Client: The target is the Short C-terminal domain-containing protein from Actinomycetes.

Target sequence: MAESLRPDIQAAKDKMSMRLGGGRELKRLTNHLWEGEFVHLLAVGRYGAGQGLVALTDRRLLFVLDGITRKTTEDFPLDKISSVQWSSGLITGTLAVFASGNKADIEQMDKKDGKQIADALRARLSGPPPGAPSHQPPAYPPPPQHQAYPPPVPPAPAEDVYEQLRKLGELRDLGVLTVEEFERKKQELLARI

Starting minibinder sequence: SNLREDLKDIASDIKYHFNLLFAAQAAEAAGYNTREVRDRIAFSKSEIDRLTELFKAKRRRLQ

Predicted complex (target, then binder):
Amino acid sequence: MAESLRPDIQAAKDKMSMRLGGGRELKRLTNHLWEGEFVHLLAVGRYGAGQGLVALTDRRLLFVLDGITRKTTEDFPLDKISSVQWSSGLITGTLAVFASGNKADIEQMDKKDGKQIADALRARLSGPPPGAPSHQPPAYPPPPQHQAYPPPVPPAPAEDVYEQLRKLGELRDLGVLTVEEFERKKQELLARI
Amino acid sequence: SNLREDLKDIASDIKYHFNLLFAAQAAEAAGYNTREVRDRIAFSKSEIDRLTELFKAKRRRLQ
Repeated sequence: MAESLRPDIQAAKDKMSMRLGGGRELKRLTNHLWEGEFVHLLAVGRYGAGQGLVALTDRRLLFVLDGITRKTTEDFPLDKISSVQWSSGLITGTLAVFASGNKADIEQMDKKDGKQIADALRARLSGPPPGAPSHQPPAYPPPPQHQAYPPPVPPAPAEDVYEQLRKLGELRDLGVLTVEEFERKKQELLARI
Repeated sequence: SNLREDLKDIASDIKYHFNLLFAAQAAEAAGYNTREVRDRIAFSKSEIDRLTELFKAKRRRLQ
């Protein structure tokens, strides 16, 4: 039997900008879905202490951590979500979900993938008013427009660089990094001193 | 469970955290010392350490 993904999950994966992380959860996602549940969008994110996979389905917003030693699921049925807020940071973003009088934060999401999910949730929550179409512009905060050129990187303290080089070497020796990945990161670290 | 697939999964997660840690440390060094940047550094350092130990434990079972 081929190890291919279910077509809807494959299509959702193909829309992801960040594809590192959550690979184990992605391969096992069908174990966490209901019969006939359709996956629209995916993102990597952090919920509480765990890093996992966020899925927007036709039924719910689902967080899955299906690790070797840790397993967590959390779901937010779409009919129980009252609103969402998307906050973009410098590197990642946060999806705040308001459901059943509680707030839940899915943090450290890829900015493009998290925004896609937030926009899709808002579209579902905005349903047409009775008897009339609505064309209200969204009252979003303006996107950050102060993405300046990065300033020159100052030299890092030598002790920190040595610690990072030691860890980089350990990861190469374990086979976690290829030689090419190790050399690229090593050169980036050495450029900081 | 499949030990070789487990090791590939752990390695992929380590790479994810290392890439994010690297970006956050560069941002911190450039003066962007926000809560998001600090939280990423702390979280990914902890996860890399945890996942590295898990990787080593799993790898010993193959040998």

Consultant: All structures and binding changes here are computed predictions, not measurements.

Client: What does K15R, in the binder's first helix, do?

Consultant: It is predicted to be harmless. Both side chains are positive and form a salt bridge with target E181, while packing shifts from target L177 to L20 and V176. The starting design remains the current lead.

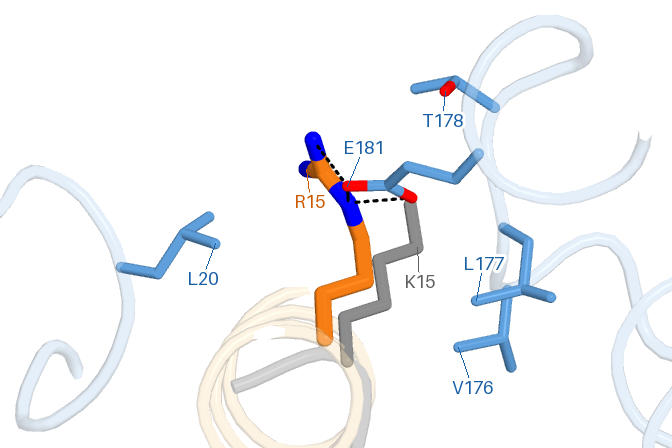
K15R, with the old side chain in gray, the new one in orange, and target L20, V176, L177, T178 and E181 in blue. Only one of the repeated predictions is pictured each time, with dashes for its possible hydrogen bonds; the discussion ignores those that don't recur across predictions.

Client: And A23V, further along that helix?

Consultant: Predicted binding hardly changes. Alanine only grazes target I91, whereas the larger valine rests against it, but binder E36 loses its packing with target L90. The replacement is not kept.

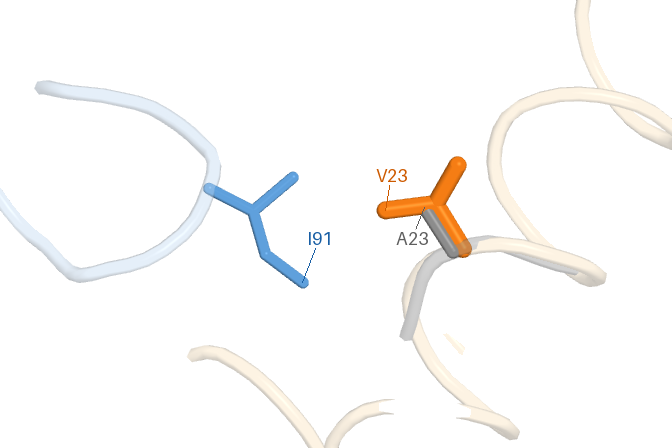
A23V beside target I91.

Client: How about T52E in the second helix?

Consultant: This variant is predicted to be neutral. Threonine makes only glancing contacts, while glutamate pairs with target K167 and lies against L171 and L174. However, it nears the negative target E170, and binder D49 and K56 lose their salt bridges, so gains and losses may cancel.

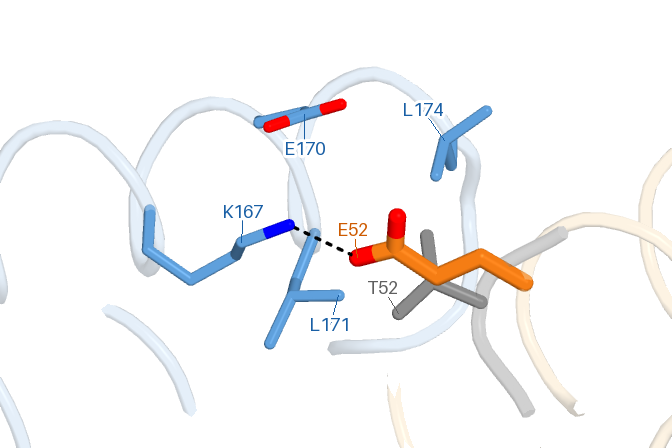
T52E with target K167, E170, L171 and L174.

Client: What happens with A29S in the first helix?

Consultant: No real change in binding is expected. Alanine just brushes target V153 and P154, and the more polar serine finds no lasting partner, suggesting a peripheral position.

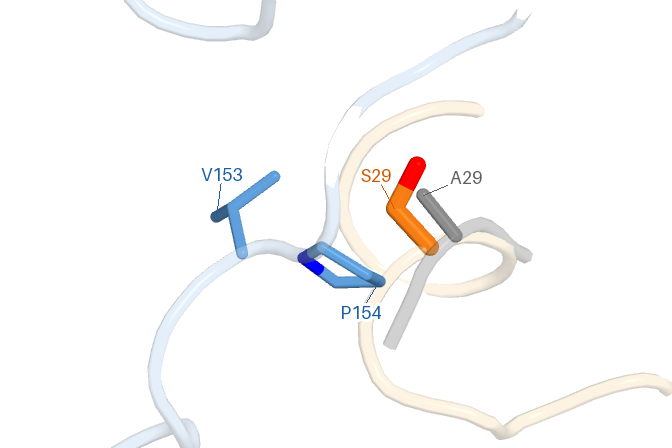
A29S near target V153 and P154.

Client: Back at binder position 52, what about T52K?

Consultant: It too is predicted to be harmless. In place of threonine's faint contacts, lysine forms a salt bridge with target E170 and leans on L174, while binder D49 loses its bridge to target K167. Neither charge offers an advantage, so threonine stays.

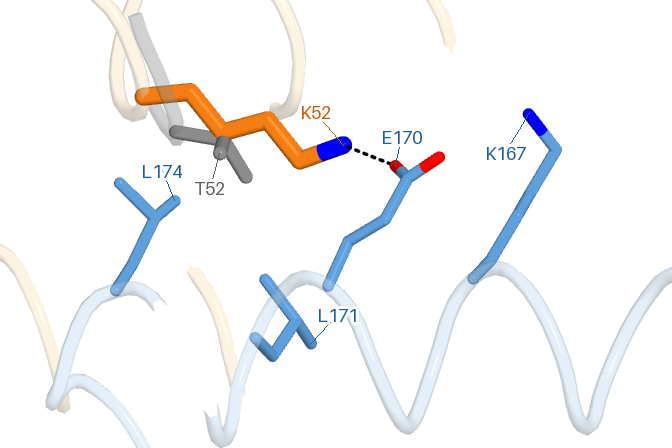
T52K with target K167, E170, L171 and L174.

Client: And D49Y, about a helical turn earlier?

Consultant: The prediction is neutral. Aspartate pairs with target K167, whereas tyrosine makes no consistent target contact. That salt bridge appears dispensable, as exposed ones often are because water competes for the charges.

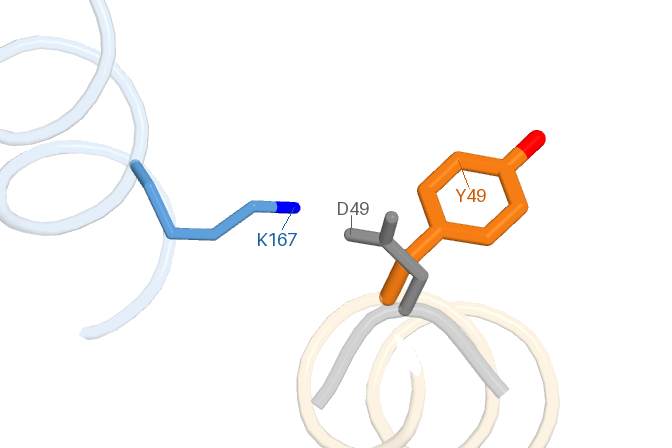
D49Y beside target K167.

Client: How does E47I, also in the second helix, fare?

Consultant: It is predicted to be very harmful. Glutamate only just reaches target R70, and isoleucine only just reaches Q51, so direct contacts do not explain so large a drop. Binder D6 and I10 both lose their packing with target I68, which may signal a wider shift. Glutamate stays.

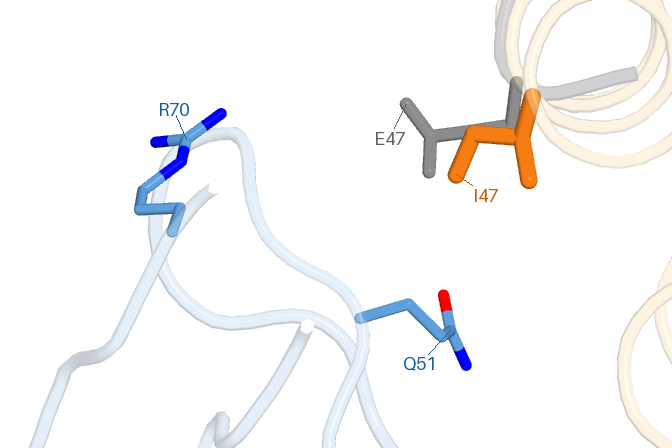
E47I with target Q51 and R70.

Client: What about D9Y in the first helix?

Consultant: Modelled binding holds level. Aspartate's salt bridges with target R24 and K27 give way to tyrosine packing against G23, R24 and K27. An aromatic ring can lie along the carbon stems of basic side chains, perhaps making up for the lost charge pairing.

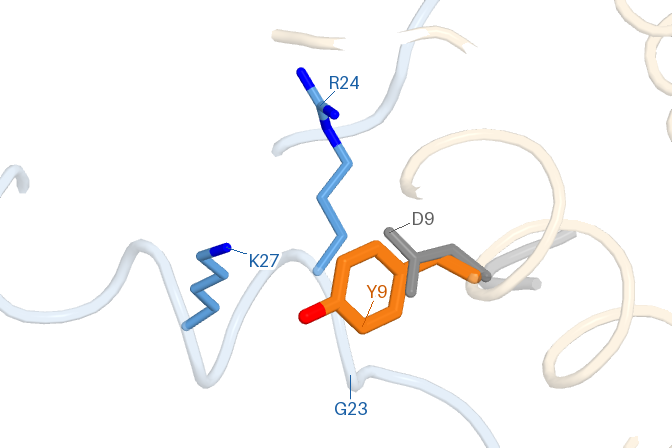
D9Y with target G23, R24 and K27.

Client: And K58V, near the end of the second helix?

Consultant: This replacement is predicted to be helpful, and the variant becomes the current lead. Lysine rests against target I68, while valine scarcely reaches it, and binder D9 loses its bridge to target R24. The contacts do not explain the gain, though removing a positive charge near a basic stretch of the target might contribute.

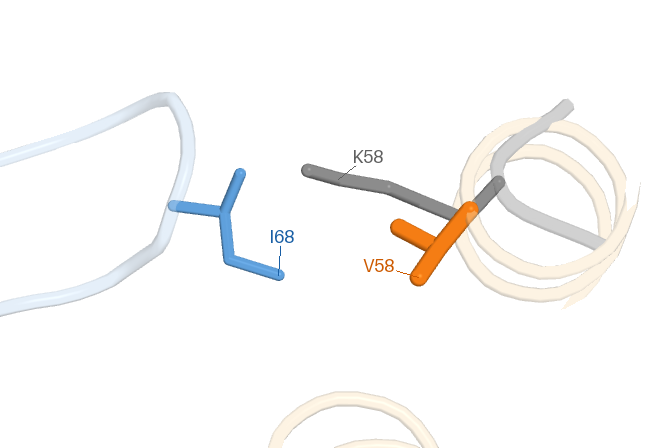
K58V beside target I68.

Client: On that lead, what does D39Y in the second helix do?

Consultant: The predicted effect is harmful, so it is dropped. Aspartate skims target R46 and Q108, and tyrosine gains a hydrogen bond to R46. Meanwhile, binder E36 loses its packing with target G89 and its hydrogen bonds to the backbone of L90 and I91. Loosening that loop plausibly costs more than the new bond returns.

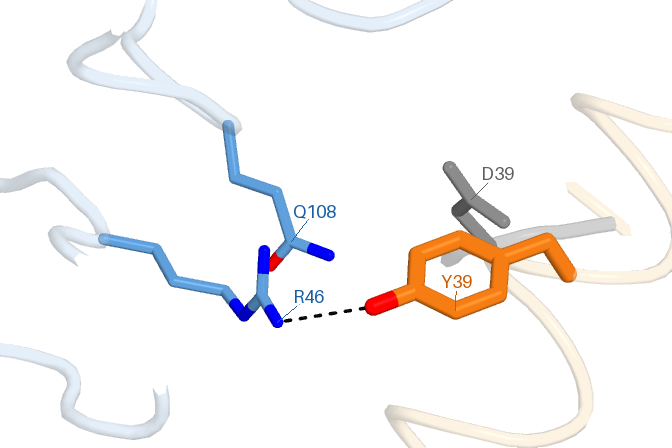
D39Y with target R46 and Q108.

Client: How about D13Y in the first helix?

Consultant: It is predicted to be harmless, without advancing the current lead. Tyrosine retains aspartate's hydrogen bond to the backbone of target G22 and adds packing with G21 and Q51. Binder Y16 loses a contact with each of those last two, so the tyrosines may compete for one surface.

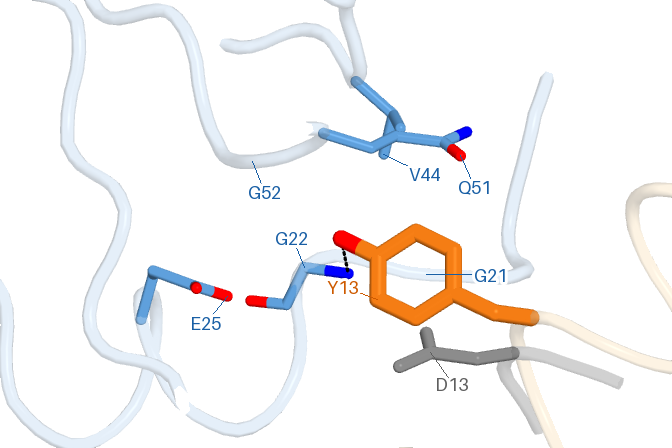
D13Y with target G21, G22, E25, V44, Q51 and G52.

Client: Returning to binder position 47, what about E47D?

Consultant: That is predicted to be harmful. In the current lead, glutamate forms a salt bridge with target R70; the shorter aspartate pairs with R46 instead, and binder E36 loses its hydrogen bonds to target T92. Together with E47I, this suggests that both charge and reach matter here.

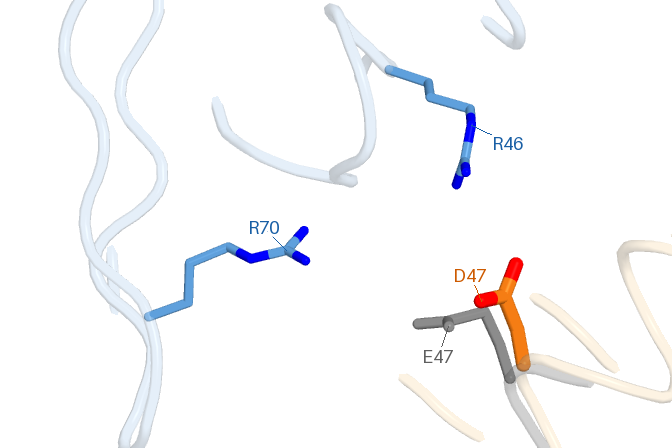
E47D with target R46 and R70.

Client: And F22M in the first helix?

Consultant: Binding is expected to stay much the same. Methionine preserves phenylalanine's packing with target E188 and L189 and the backbone hydrogen bond to R192, and also rests against R192. A flexible hydrophobic chain seems able to stand in for the ring, but phenylalanine is retained.

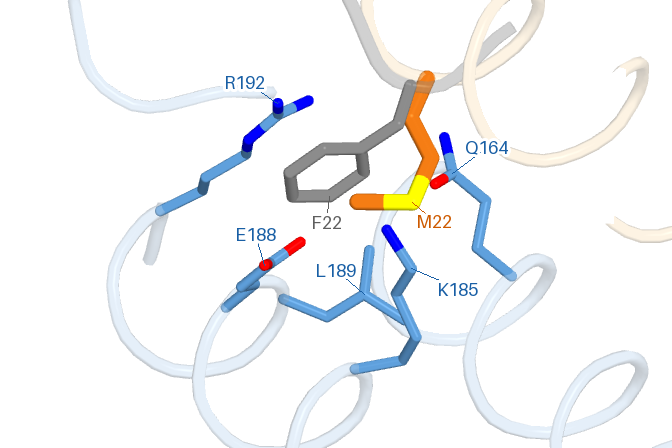
F22M with target Q164, K185, E188, L189 and R192.

Client: What does R40I do in the second helix?

Consultant: It is predicted to be helpful and joins K58V in the current lead. Arginine hydrogen-bonds to target Q108 and lies against it. Isoleucine gives up that bond but nestles against both Q108 and I91, while binder F43 gains contact with target A49 and G50. A compact hydrophobic side chain probably suits this patch better than a long charged one.

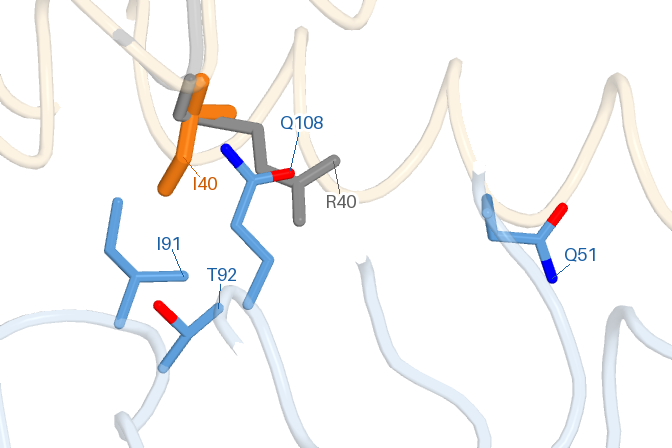
R40I with target Q51, I91, T92 and Q108.

Client: How about A11M in the first helix?

Consultant: It comes out neutral in the prediction. Alanine sits against target V176, whereas methionine merely grazes G175 and V176, and binder F55 loses its contact with target V176. The extra length seems to buy nothing.

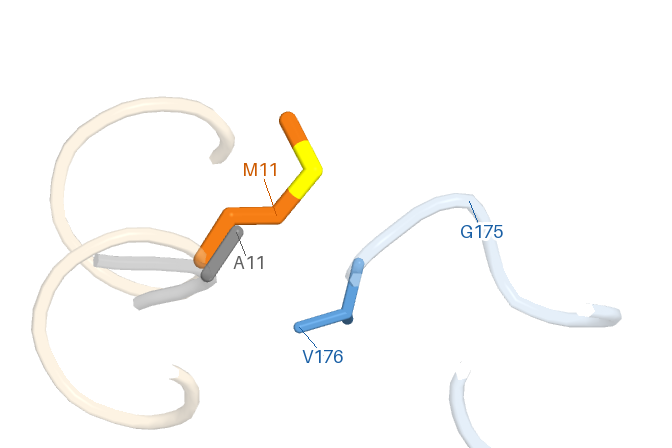
A11M near target G175 and V176.

Client: And D49Q in the second helix?

Consultant: This variant is predicted to be harmless. Uncharged glutamine gives up aspartate's salt bridge with target K167 and finds no stable substitute. As with D49Y, the bridge seems to contribute little.

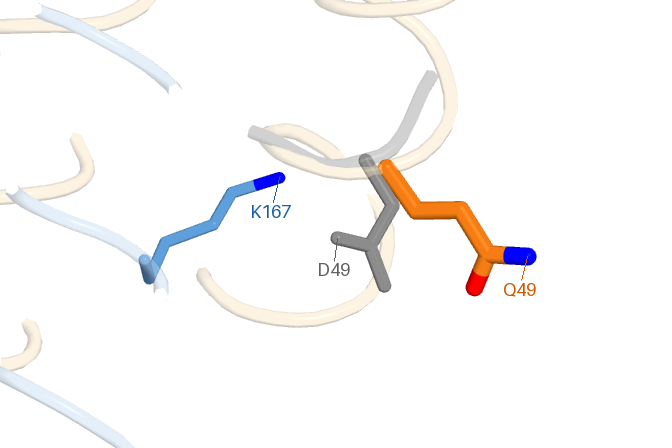
D49Q beside target K167.

Client: Back in the first helix, what about F22Y?

Consultant: No appreciable change is predicted. Both rings lie against target E188 and L189, with tyrosine trading K185 for R192, and binder Q25 gains a hydrogen bond to target Q164. The shared packing may be why both methionine and tyrosine are tolerated. The current lead stands.

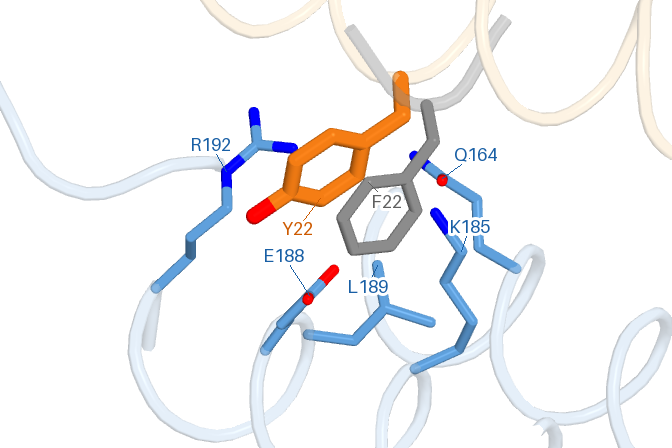
F22Y with target Q164, K185, E188, L189 and R192.

Client: Which variant ranks best overall?

Consultant: The one carrying K58V and R40I. It is predicted to bind far better than the start, and its interface is modelled with confidence.

Its sequence: SNLREDLKDIASDIKYHFNLLFAAQAAEAAGYNTREVRDIIAFSKSEIDRLTELFKAVRRRLQ

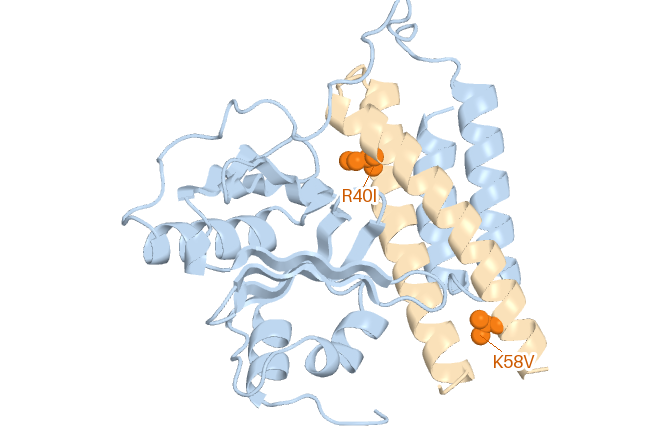
The whole final complex, with the target in pale blue, the binder in pale orange, and the K58V and R40I side chains as orange spheres.

Client: So what does this target want from a binder?

Consultant: The predictions favor hydrophobic packing supported by well-placed polar groups. The clearest preferences are isoleucine over arginine at binder position 40, against target I91 and Q108; valine over lysine at binder position 58; and glutamate at binder position 47, within reach of target R70.

In the modelled interface, binder I14, F18 and F55 cover the nonpolar patch around target L171, L174 and V176. Binder Y16, H17 and F43 gather their rings around target Q51, binder I10 and L54 meet target I68, and acidic binder E5, D6 and D9 face target R24 and K27. Binder E36 holds the target loop from G89 to T92. Most of these roles rest on the structure alone. Binder position 22 accepts phenylalanine, methionine or tyrosine, and positions 49 and 52 tolerate changes of charge.

The predictions argue against shortening binder E47 or making it hydrophobic, and against tyrosine at binder position 39. Each of those variants also costs binder E36 some contact with the target loop, so any new contact should be weighed against what is lost elsewhere.